Designing a minibinder against a Synergistales acyl-CoA thioesterase

The chemical problem at this site was one of mixed demands. A strand offered backbone groups in need of hydrogen-bond partners, while the helices and loops around it set aromatic and aliphatic side chains among charged ones. The target was an acyl-CoA thioesterase from Synergistales, possibly a single domain of it, and the binder had 80 residues. All structures and effects on binding here were computed, and none has been tested experimentally.

Target sequence: MSSEIPFTLRVRYGDTDQMGVVYYANYLYWFEVGRTEFCRAFGKSYADWEAEGVFLPVVESHCRYRHPARYEDQITVYTKIGEMKSSSVVFECRIEREPDRKPIASGWTRHAFVDRKGKILRGDNPLRRWIETLGE

Starting binder: GREAIVRKIADFVAERFNLVPDPGNFHRDVPEDEYVLRFRPQKDKPPSEADDLFPPGEVVARMEFDDDGRLTELRIRAVG

Predicted complex (target, then binder):
């Protein structure tokens, strides 16, 4: 069963428009931070995989917006591994406001496993093996 | 309005993912409450600080809005 990893942050002025509302596209950045923190929670980084020749470009990103986040809100990004296919993996994300746990947004990103030249890696690779151990 | 939100998203996507928007962007070519933007890779720009670069090729962003003009869904997909 995949663990859901939380990462909590405070919304900064630079994340927001003049009315204090978070830019819609900034949520995609928060999904990226969530993925980075997910790997870090298990002692890994994207740089580790890239040093082993495995790269993880985004091939699809999806965000559903429920309620706006605002300047000074404290939010938690929850990230987990979703569907894994032979050449791709999905990270699932949801964002809640603290302390009331109001649902702010949810979504996912699909990533292809590729080598340094951008060629699709089908089947086994070190990053795929690592993800499989998280399901134990 | 919706058009202002679409323009801000287009700017963010282009800058964040190192892409160039198509000249025909900002025209409605789907149902009334959706906008579709197309992007291509930036050829000569150095890599951005973002880790979420798309692979080379066309990228499409689709946006859906509610009746109050708020964005409800954003989907970005590599199409090549």
């Amino acid at each position: 069963m995949s663990s859901e990893i939380p990462f909590t942050l405070r919304v900064r002025y630079g994340d927001t428009d003049q009315m204090g509302v978070v830019y819609y596209a900034n949520y995609l950045y928060w999904f990226e931070v969530g993925r980075t923190e997910f790997c870090r929670a298990f002692g890994k980084s994207y740089a580790d995989w890239e040093a082993e020749g495995v790269f993880l470009p985004v091939v699809e990103s999806h965000c559903r917006y429920r309620h706006p986040a605002r300047y000074e809100d404290q939010i938690t990004v929850y990230t987990k591994i979703g569907e894994m296919k032979s050449s791709s993996v999905v990270f699932e994300c949801r964002i809640e406001r603290e302390p009331d746990r109001k649902p702010i947004a949810s979504g996912w990103t699909r990533h292809a496993f590729v080598d340094r030249k951008g060629k699709i890696l089908r089947g086994d690779n070190p990053l795929r093996r690592w993800i499989e151990t998280l399901g134990e | 309005g919706r058009e202002a939100i679409v323009r801000k998203i287009a700017d963010f996507v282009a800058e964040r993912f190192n892409l160039v928007p198509d000249p025909g962007n900002f025209h409605r070519d789907v149902p009334e409450d959706e906008y579709v933007l197309r992007f291509r890779p930036q050829k000569d720009k150095p890599p951005s600080e973002a880790d979420d670069l798309f692979p080379p090729g066309e990228v499409v962003a689709r946006m859906e809005f509610d009746d109050d003009g708020r964005l409800t869904e954003l989907r970005i997909r590599a199409v090549g």

At the start, the binder's fifth strand paired with the target's strand from Val59 to Tyr65. Its first helix lay against target Tyr24 and Ala25, and a loop brought binder Asp52 to target Arg35 and binder Phe54 to target Val58 and Val59. Each variant was made from the running best and compared with it.

1. With Ile9Pro, Phe12Tyr, Phe17Asn and Glu73Tyr, interaction with the target was predicted to be strongly disfavoured. The binder shifted, and position 9 left target Tyr24 for Ala25. Tyr73 kept a hydrogen bond to target His62 but gave up the salt bridge to Arg64, which binder Glu64 took over. Proline lacks a backbone NH and may have strained the first helix, though no mutation was isolated.

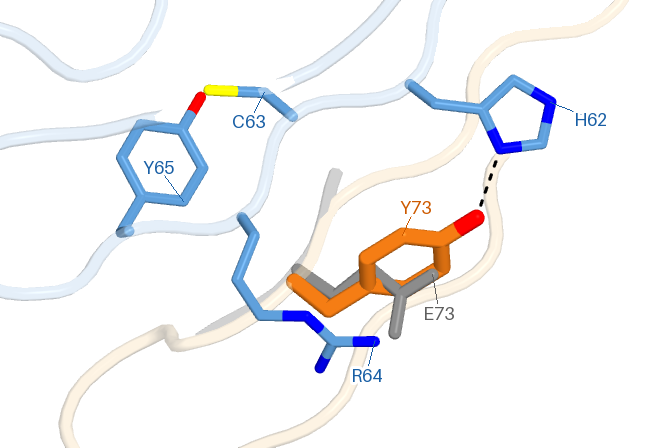
Glu73Tyr is shown near target His62, Cys63, Arg64 and Tyr65, with the old side chain gray, the new one orange and the target's residues blue. Dashes in these pictures mark polar contacts in a single prediction; the description keeps to bonds found in a majority of the models.

2. For Asp51Asn, Leu71Val, Thr72Trp and Arg75Ser, the predicted call was essentially no change, and the starting design stayed. Asn51 reached target Tyr46 and Trp72 reached target Arg64, while Ser75 only grazed the His62 that arginine had rested against. Positions 71 and 72 kept their backbone hydrogen bonds, which may explain the tolerance, since such bonds need no particular side chain.

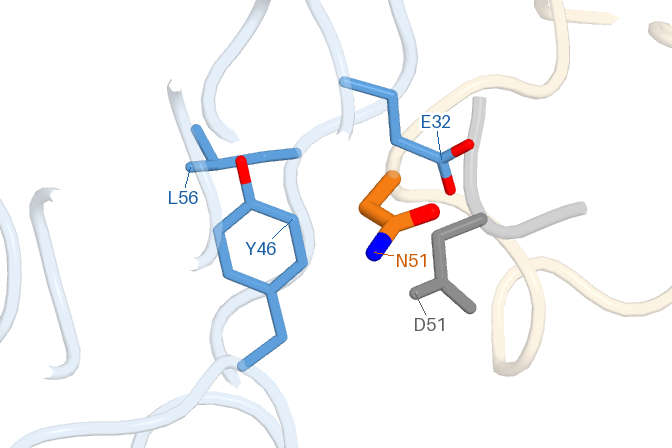
Asp51Asn is shown with target Glu32, Tyr46 and Leu56.

3. Ile5Glu and Phe54His, placed in the running best, seemed unfavourable to binding in the model. Glu5 still touched target Tyr24, but His54 left target Val58 and Val59 for Pro57, and binder Pro55 lost Val59 too. Despite a new backbone bond from binder Asp52 to Val58, the more polar side chains probably suited these hydrophobic surfaces less well.

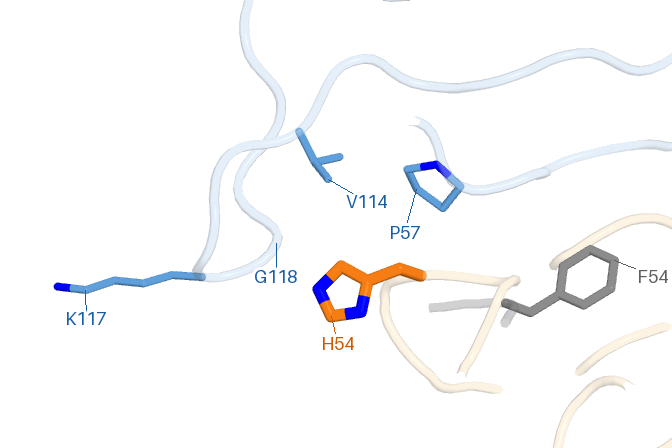
Phe54His is shown near target Pro57, Val114, Lys117 and Gly118, with the old binder laid onto the new pose.

4. Phe12Tyr, Phe17Gln, Arg75Asp and Ala78Ser were evaluated together, and the computed call was unfavourable. Tyr12 added target Leu28 to its contact with Ala25, and Gln17, like its predecessor, had no steady partner. Asp75 hardly reached target His62, and Ser78 kept its backbone bond to target Val59 but lost the packing. Those small losses may have added up.

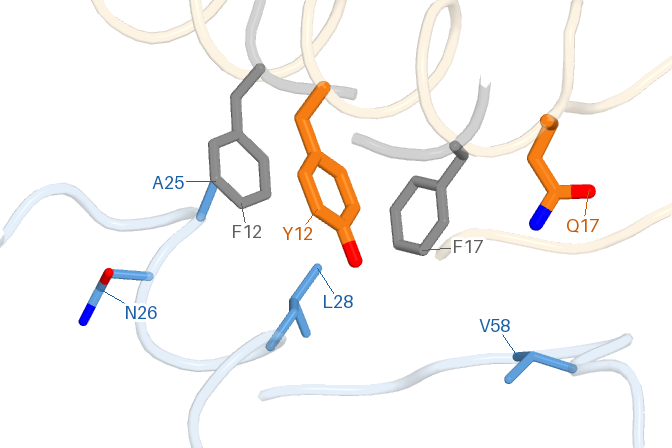
Phe12Tyr and Phe17Gln are shown with target Ala25, Asn26, Leu28 and Val58.

5. Phe12Met, Pro47Leu, Glu49Asn and Thr72Val were predicted to strengthen binding, and all four were carried forward. Positions 47 and 49 had made no steady contact. Now Leu47 lay against target Phe55 and Arg116, while Asn49 nestled among target Tyr46, Glu50 and Phe55 and hydrogen-bonded to the backbone of Val54 and Leu56. A neutral amide plausibly fitted beside Glu50 better than another carboxylate. Met12 added target Tyr23 and Val72 kept its strand pairing, so the credit could not be assigned to one mutation.

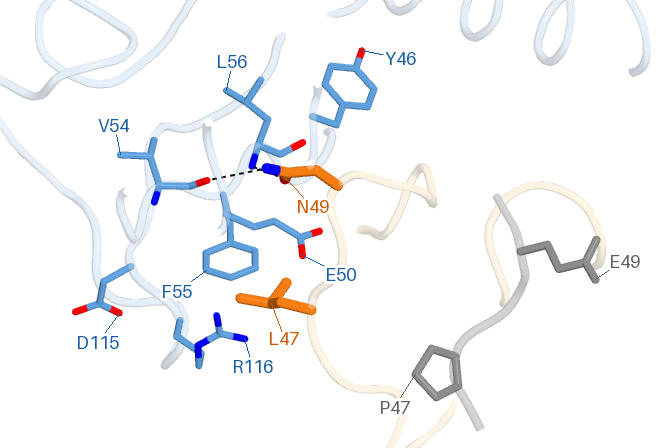
Glu49Asn and Pro47Leu are shown with target Tyr46, Glu50, Val54, Phe55, Leu56, Asp115 and Arg116, the old binder laid onto the new pose.

6. With Ser48Gly and Phe54Met, binding was expected to fall far below the running best. Glycine removed the serine's hydrogen bond to target Glu50, and Met54 held target Val58 but not Val59. Binder Leu47 and Asn49 also lost some of their contacts, suggesting that a more flexible loop had loosened as a whole.

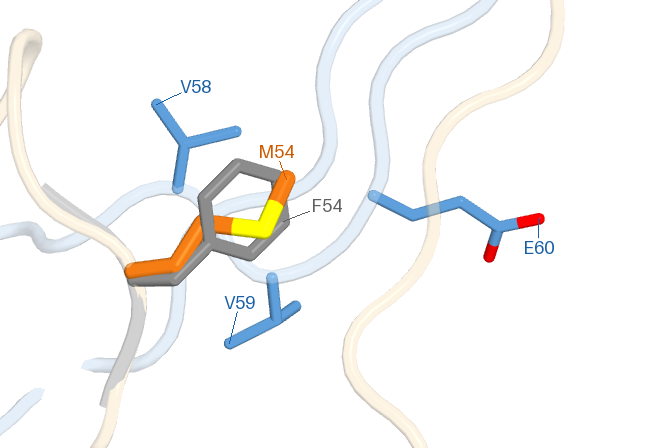
Phe54Met is shown with target Val58, Val59 and Glu60.

7. Under Phe54Ile and Arg77Tyr, the modelled interaction was heavily disfavoured. Ile54 scarcely reached target Val58 and Val59, so hydrophobicity without the ring's reach was apparently insufficient. Tyr77 still lay against target Glu60, but without arginine's complementary charge. The binder's first helix also lost contacts, and either mutation could have been responsible.

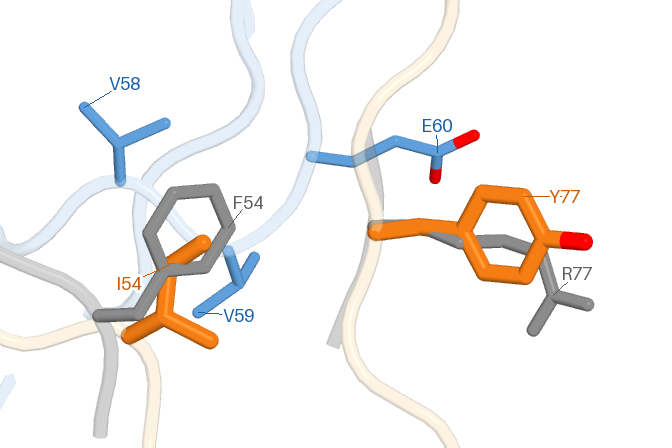
Phe54Ile and Arg77Tyr are shown with target Val58, Val59 and Glu60.

8. For Asn49Lys, Asp52Ile, Phe54His and Pro55Arg, the predicted call was much weaker binding. Lys49 kept none of the asparagine's contacts, Ile52 could not form the salt bridge to target Arg35, His54 retained only target Val59, and Arg55 had no steady partner. The binder shifted, probably because so many loop anchors went at once.

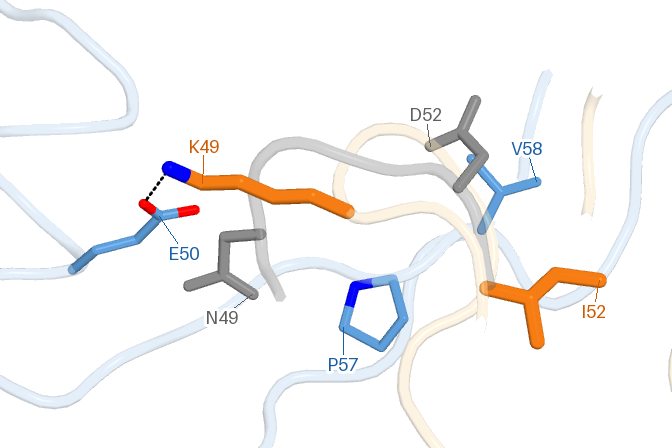
Asn49Lys and Asp52Ile are shown with target Glu50, Pro57 and Val58, the old binder laid onto the new pose.

9. Lys8Val, Val13Met, Leu47Glu and Val72Glu appeared highly unfavourable to binding in the model. Glu47 lost target Phe55 and Arg116, and binder Asn49 lost part of its hold. A carboxylate was presumably a poor substitute for leucine against an aromatic ring. Elsewhere, Val8 only brushed target Tyr23, Met13 found no steady partner, and Glu72 kept its backbone pairing.

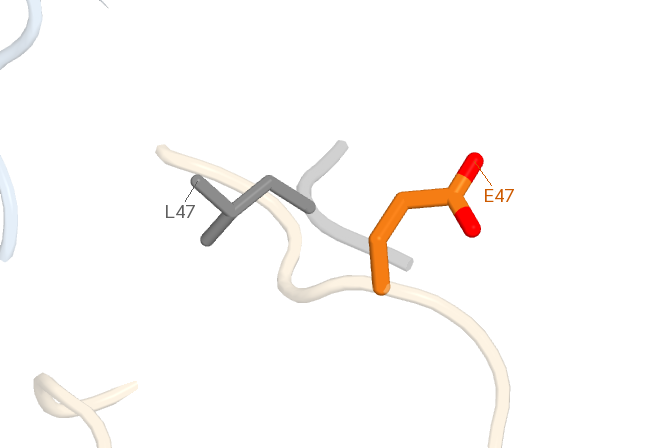
Leu47Glu is shown with the old binder laid onto the new pose and no target residue close enough to be drawn.

10. Val72Ala and Leu74Arg drew a strongly unfavourable computed call. Both kept their backbone bonds, and Arg74 even added contact with target Leu28 and hydrogen bonds to Ser61 and Tyr65. The contacts alone did not explain the drop. Burying a charge beside Leu28 and Tyr65 may have been costly, and alanine also favours strands less than valine does.

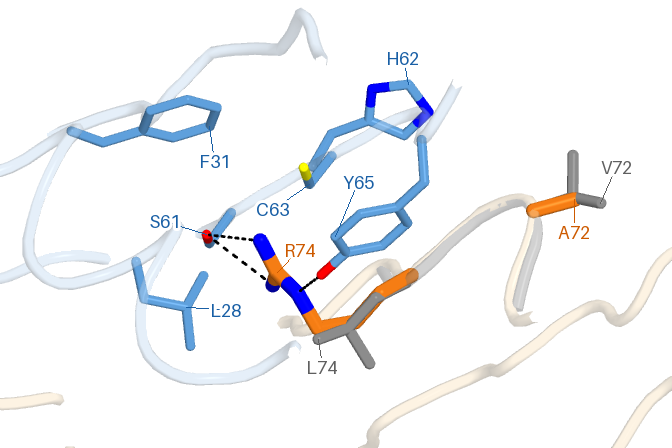
Leu74Arg and Val72Ala are shown with target Leu28, Phe31, Ser61, His62, Cys63 and Tyr65.

11. Asn25Ser and Ala78Gln were predicted to strengthen binding, and both joined the running best. Position 25 had no steady target contact before or after, and Gln78 bonded to and rested against target Val59 as alanine had. Binder Phe17 gained target Val58 and binder Pro55 gained target Pro57, while other contacts faded. A subtle reseating was possible, but the contacts gave no clear cause.

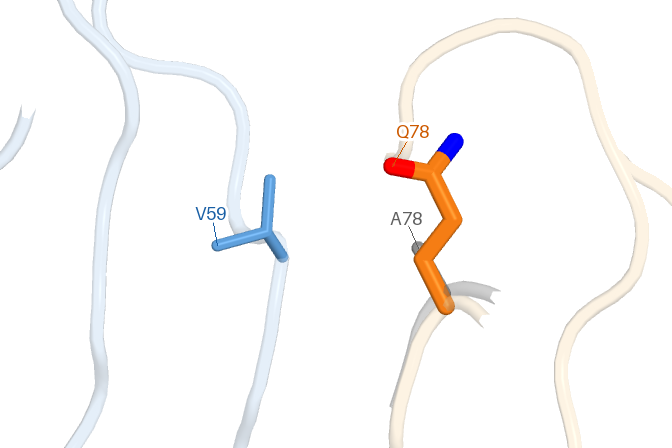
Ala78Gln is shown with target Val59.

12. With Asn49Phe, Phe54Tyr, Leu71Val and Glu73Trp, binding was expected to decrease. Phe49 spread across target Tyr46, Trp49, Phe55 and Leu127 but lost the amide's bonds to the target backbone. Tyr54 moved from the two valines toward target Pro57, Val114 and Gly118, while Val71 behaved like leucine. The salt bridges to target Arg35 and Arg64 both vanished. Broader packing apparently did not repay these losses.

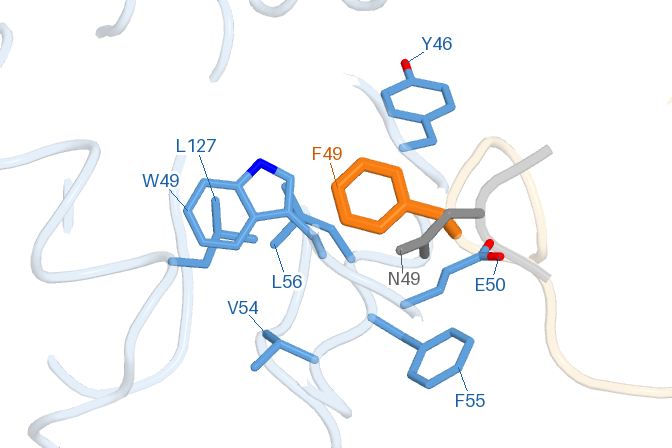
Asn49Phe is shown with target Tyr46, Trp49, Glu50, Val54, Phe55, Leu56 and Leu127.

13. Under Leu47Tyr, Asp52Asn, Pro55Ala and Ile76Thr, the predicted interaction was disfavoured. Tyr47 kept target Phe55 and added Gly118, and Thr76 gained a hydrogen bond to target Ser61. However, neutral Asn52 lost the salt bridge to target Arg35, and Ala55 lost target Pro57 and Val59, which seemed the likelier costs.

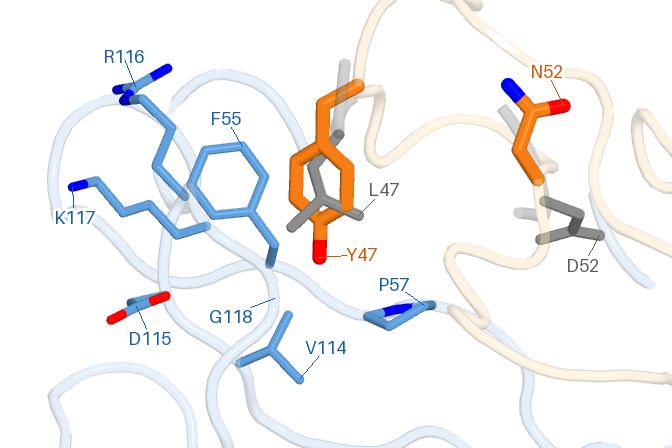
Leu47Tyr and Asp52Asn are shown with target Phe55, Pro57 and the stretch from Val114 to Gly118.

14. For Met12Trp and Asp52Gln, the predicted call was reduced binding. Gln52 still touched target Glu32 but no longer paired with Arg35, again suggesting that the charge mattered. Trp12 traded target Tyr23 for Leu28 and Tyr29, and its bulk may have displaced binder Arg16 and Phe17, which both lost Leu28.

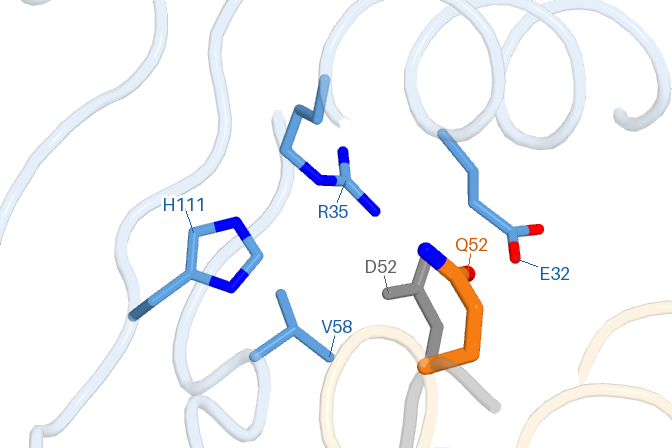
Asp52Gln is shown with target Glu32, Arg35, Val58 and His111.

15. Asn49Ser, Phe54Tyr, Pro55Asp and Glu73Ser seemed unfavourable to binding in the model. Ser49 hydrogen-bonded to target Glu50, apparently too short to replace the asparagine's bonds to the backbone. Tyr54 again moved toward target Gly118, and Asp55 had no steady partner. Ser73 exchanged the salt bridge to target Arg64 for a hydrogen bond to His62, and the bridge to Arg35 also disappeared.

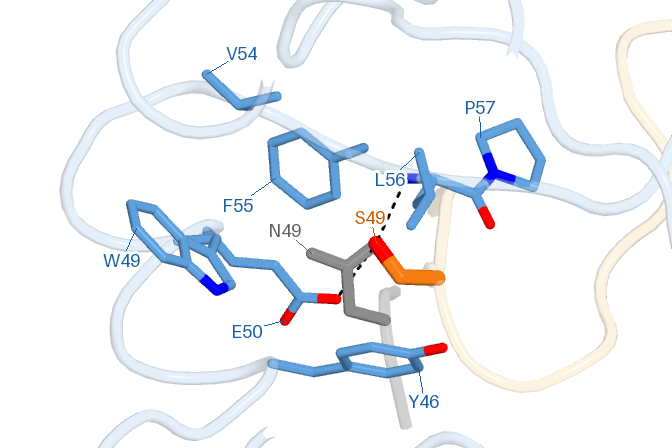
Asn49Ser is shown with target Tyr46, Trp49, Glu50 and the stretch from Val54 to Pro57.

16. Leu47Lys, Pro55Lys, Leu71Ala and Glu73Pro received a very unfavourable computed call. The binder could not be placed reliably, so no new contacts could be read. The replaced residues had engaged target Phe55, Pro57, Val59, Tyr24, Tyr65 and Arg64. Removing that support while putting proline into the pairing strand plausibly undermined the whole interface.

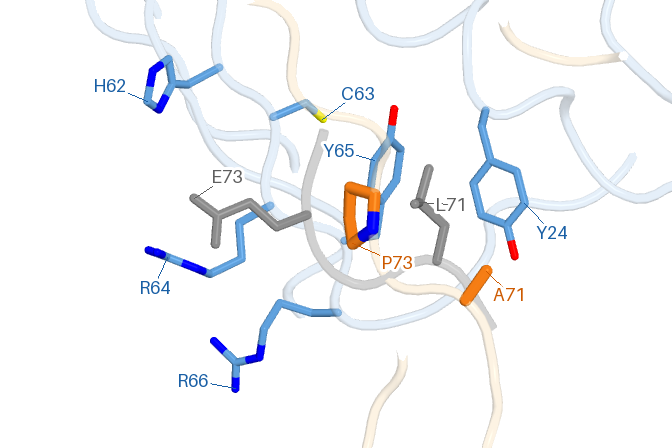
Glu73Pro and Leu71Ala are shown with target Tyr24 and His62 through Arg66, the variant laid onto the earlier design's pose.

The overall best was variant 11, carrying Phe12Met, Asn25Ser, Pro47Leu, Glu49Asn, Thr72Val and Ala78Gln. It was predicted to bind far better than the start, with a confidently modelled interface.

Final binder: GREAIVRKIADMVAERFNLVPDPGSFHRDVPEDEYVLRFRPQKDKPLSNADDLFPPGEVVARMEFDDDGRLVELRIRQVG

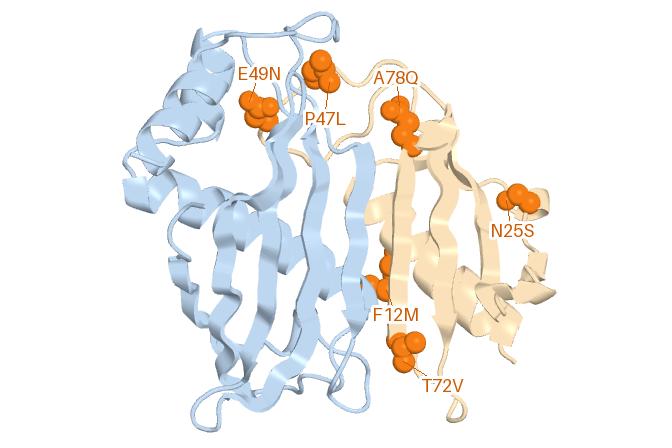
The final complex is shown with the target pale blue, the binder pale orange and the side chains that differ from the start as orange spheres.

What did this target want? Since mutations always came in groups, each preference is an inference. The predictions favoured an intact binder strand, with positions 72, 74, 76 and 78 pairing with target Tyr65, Cys63, Ser61 and Val59. Along it they favoured leucine at 74 and glutamate at 73, opposite target Arg64, while positions 71, 72 and 75 allowed some latitude. In the first helix, binder Ile9, Met12 and Phe17 supplied nonpolar cover for target Tyr23, Tyr24, Ala25 and Leu28.

In the binder's loop, the predictions favoured a hydrophobic side chain at 47 against target Phe55, asparagine at 49 for the target's backbone, and aspartate at 52 for target Arg35. Phenylalanine at 54 and proline at 55 covered target Pro57, Val58 and Val59, and every variant that replaced Phe54 fared worse. The predictions argued against new prolines in the helix or strand, charges at hydrophobic contacts, and trading well-placed hydrogen bonds or salt bridges for bulk.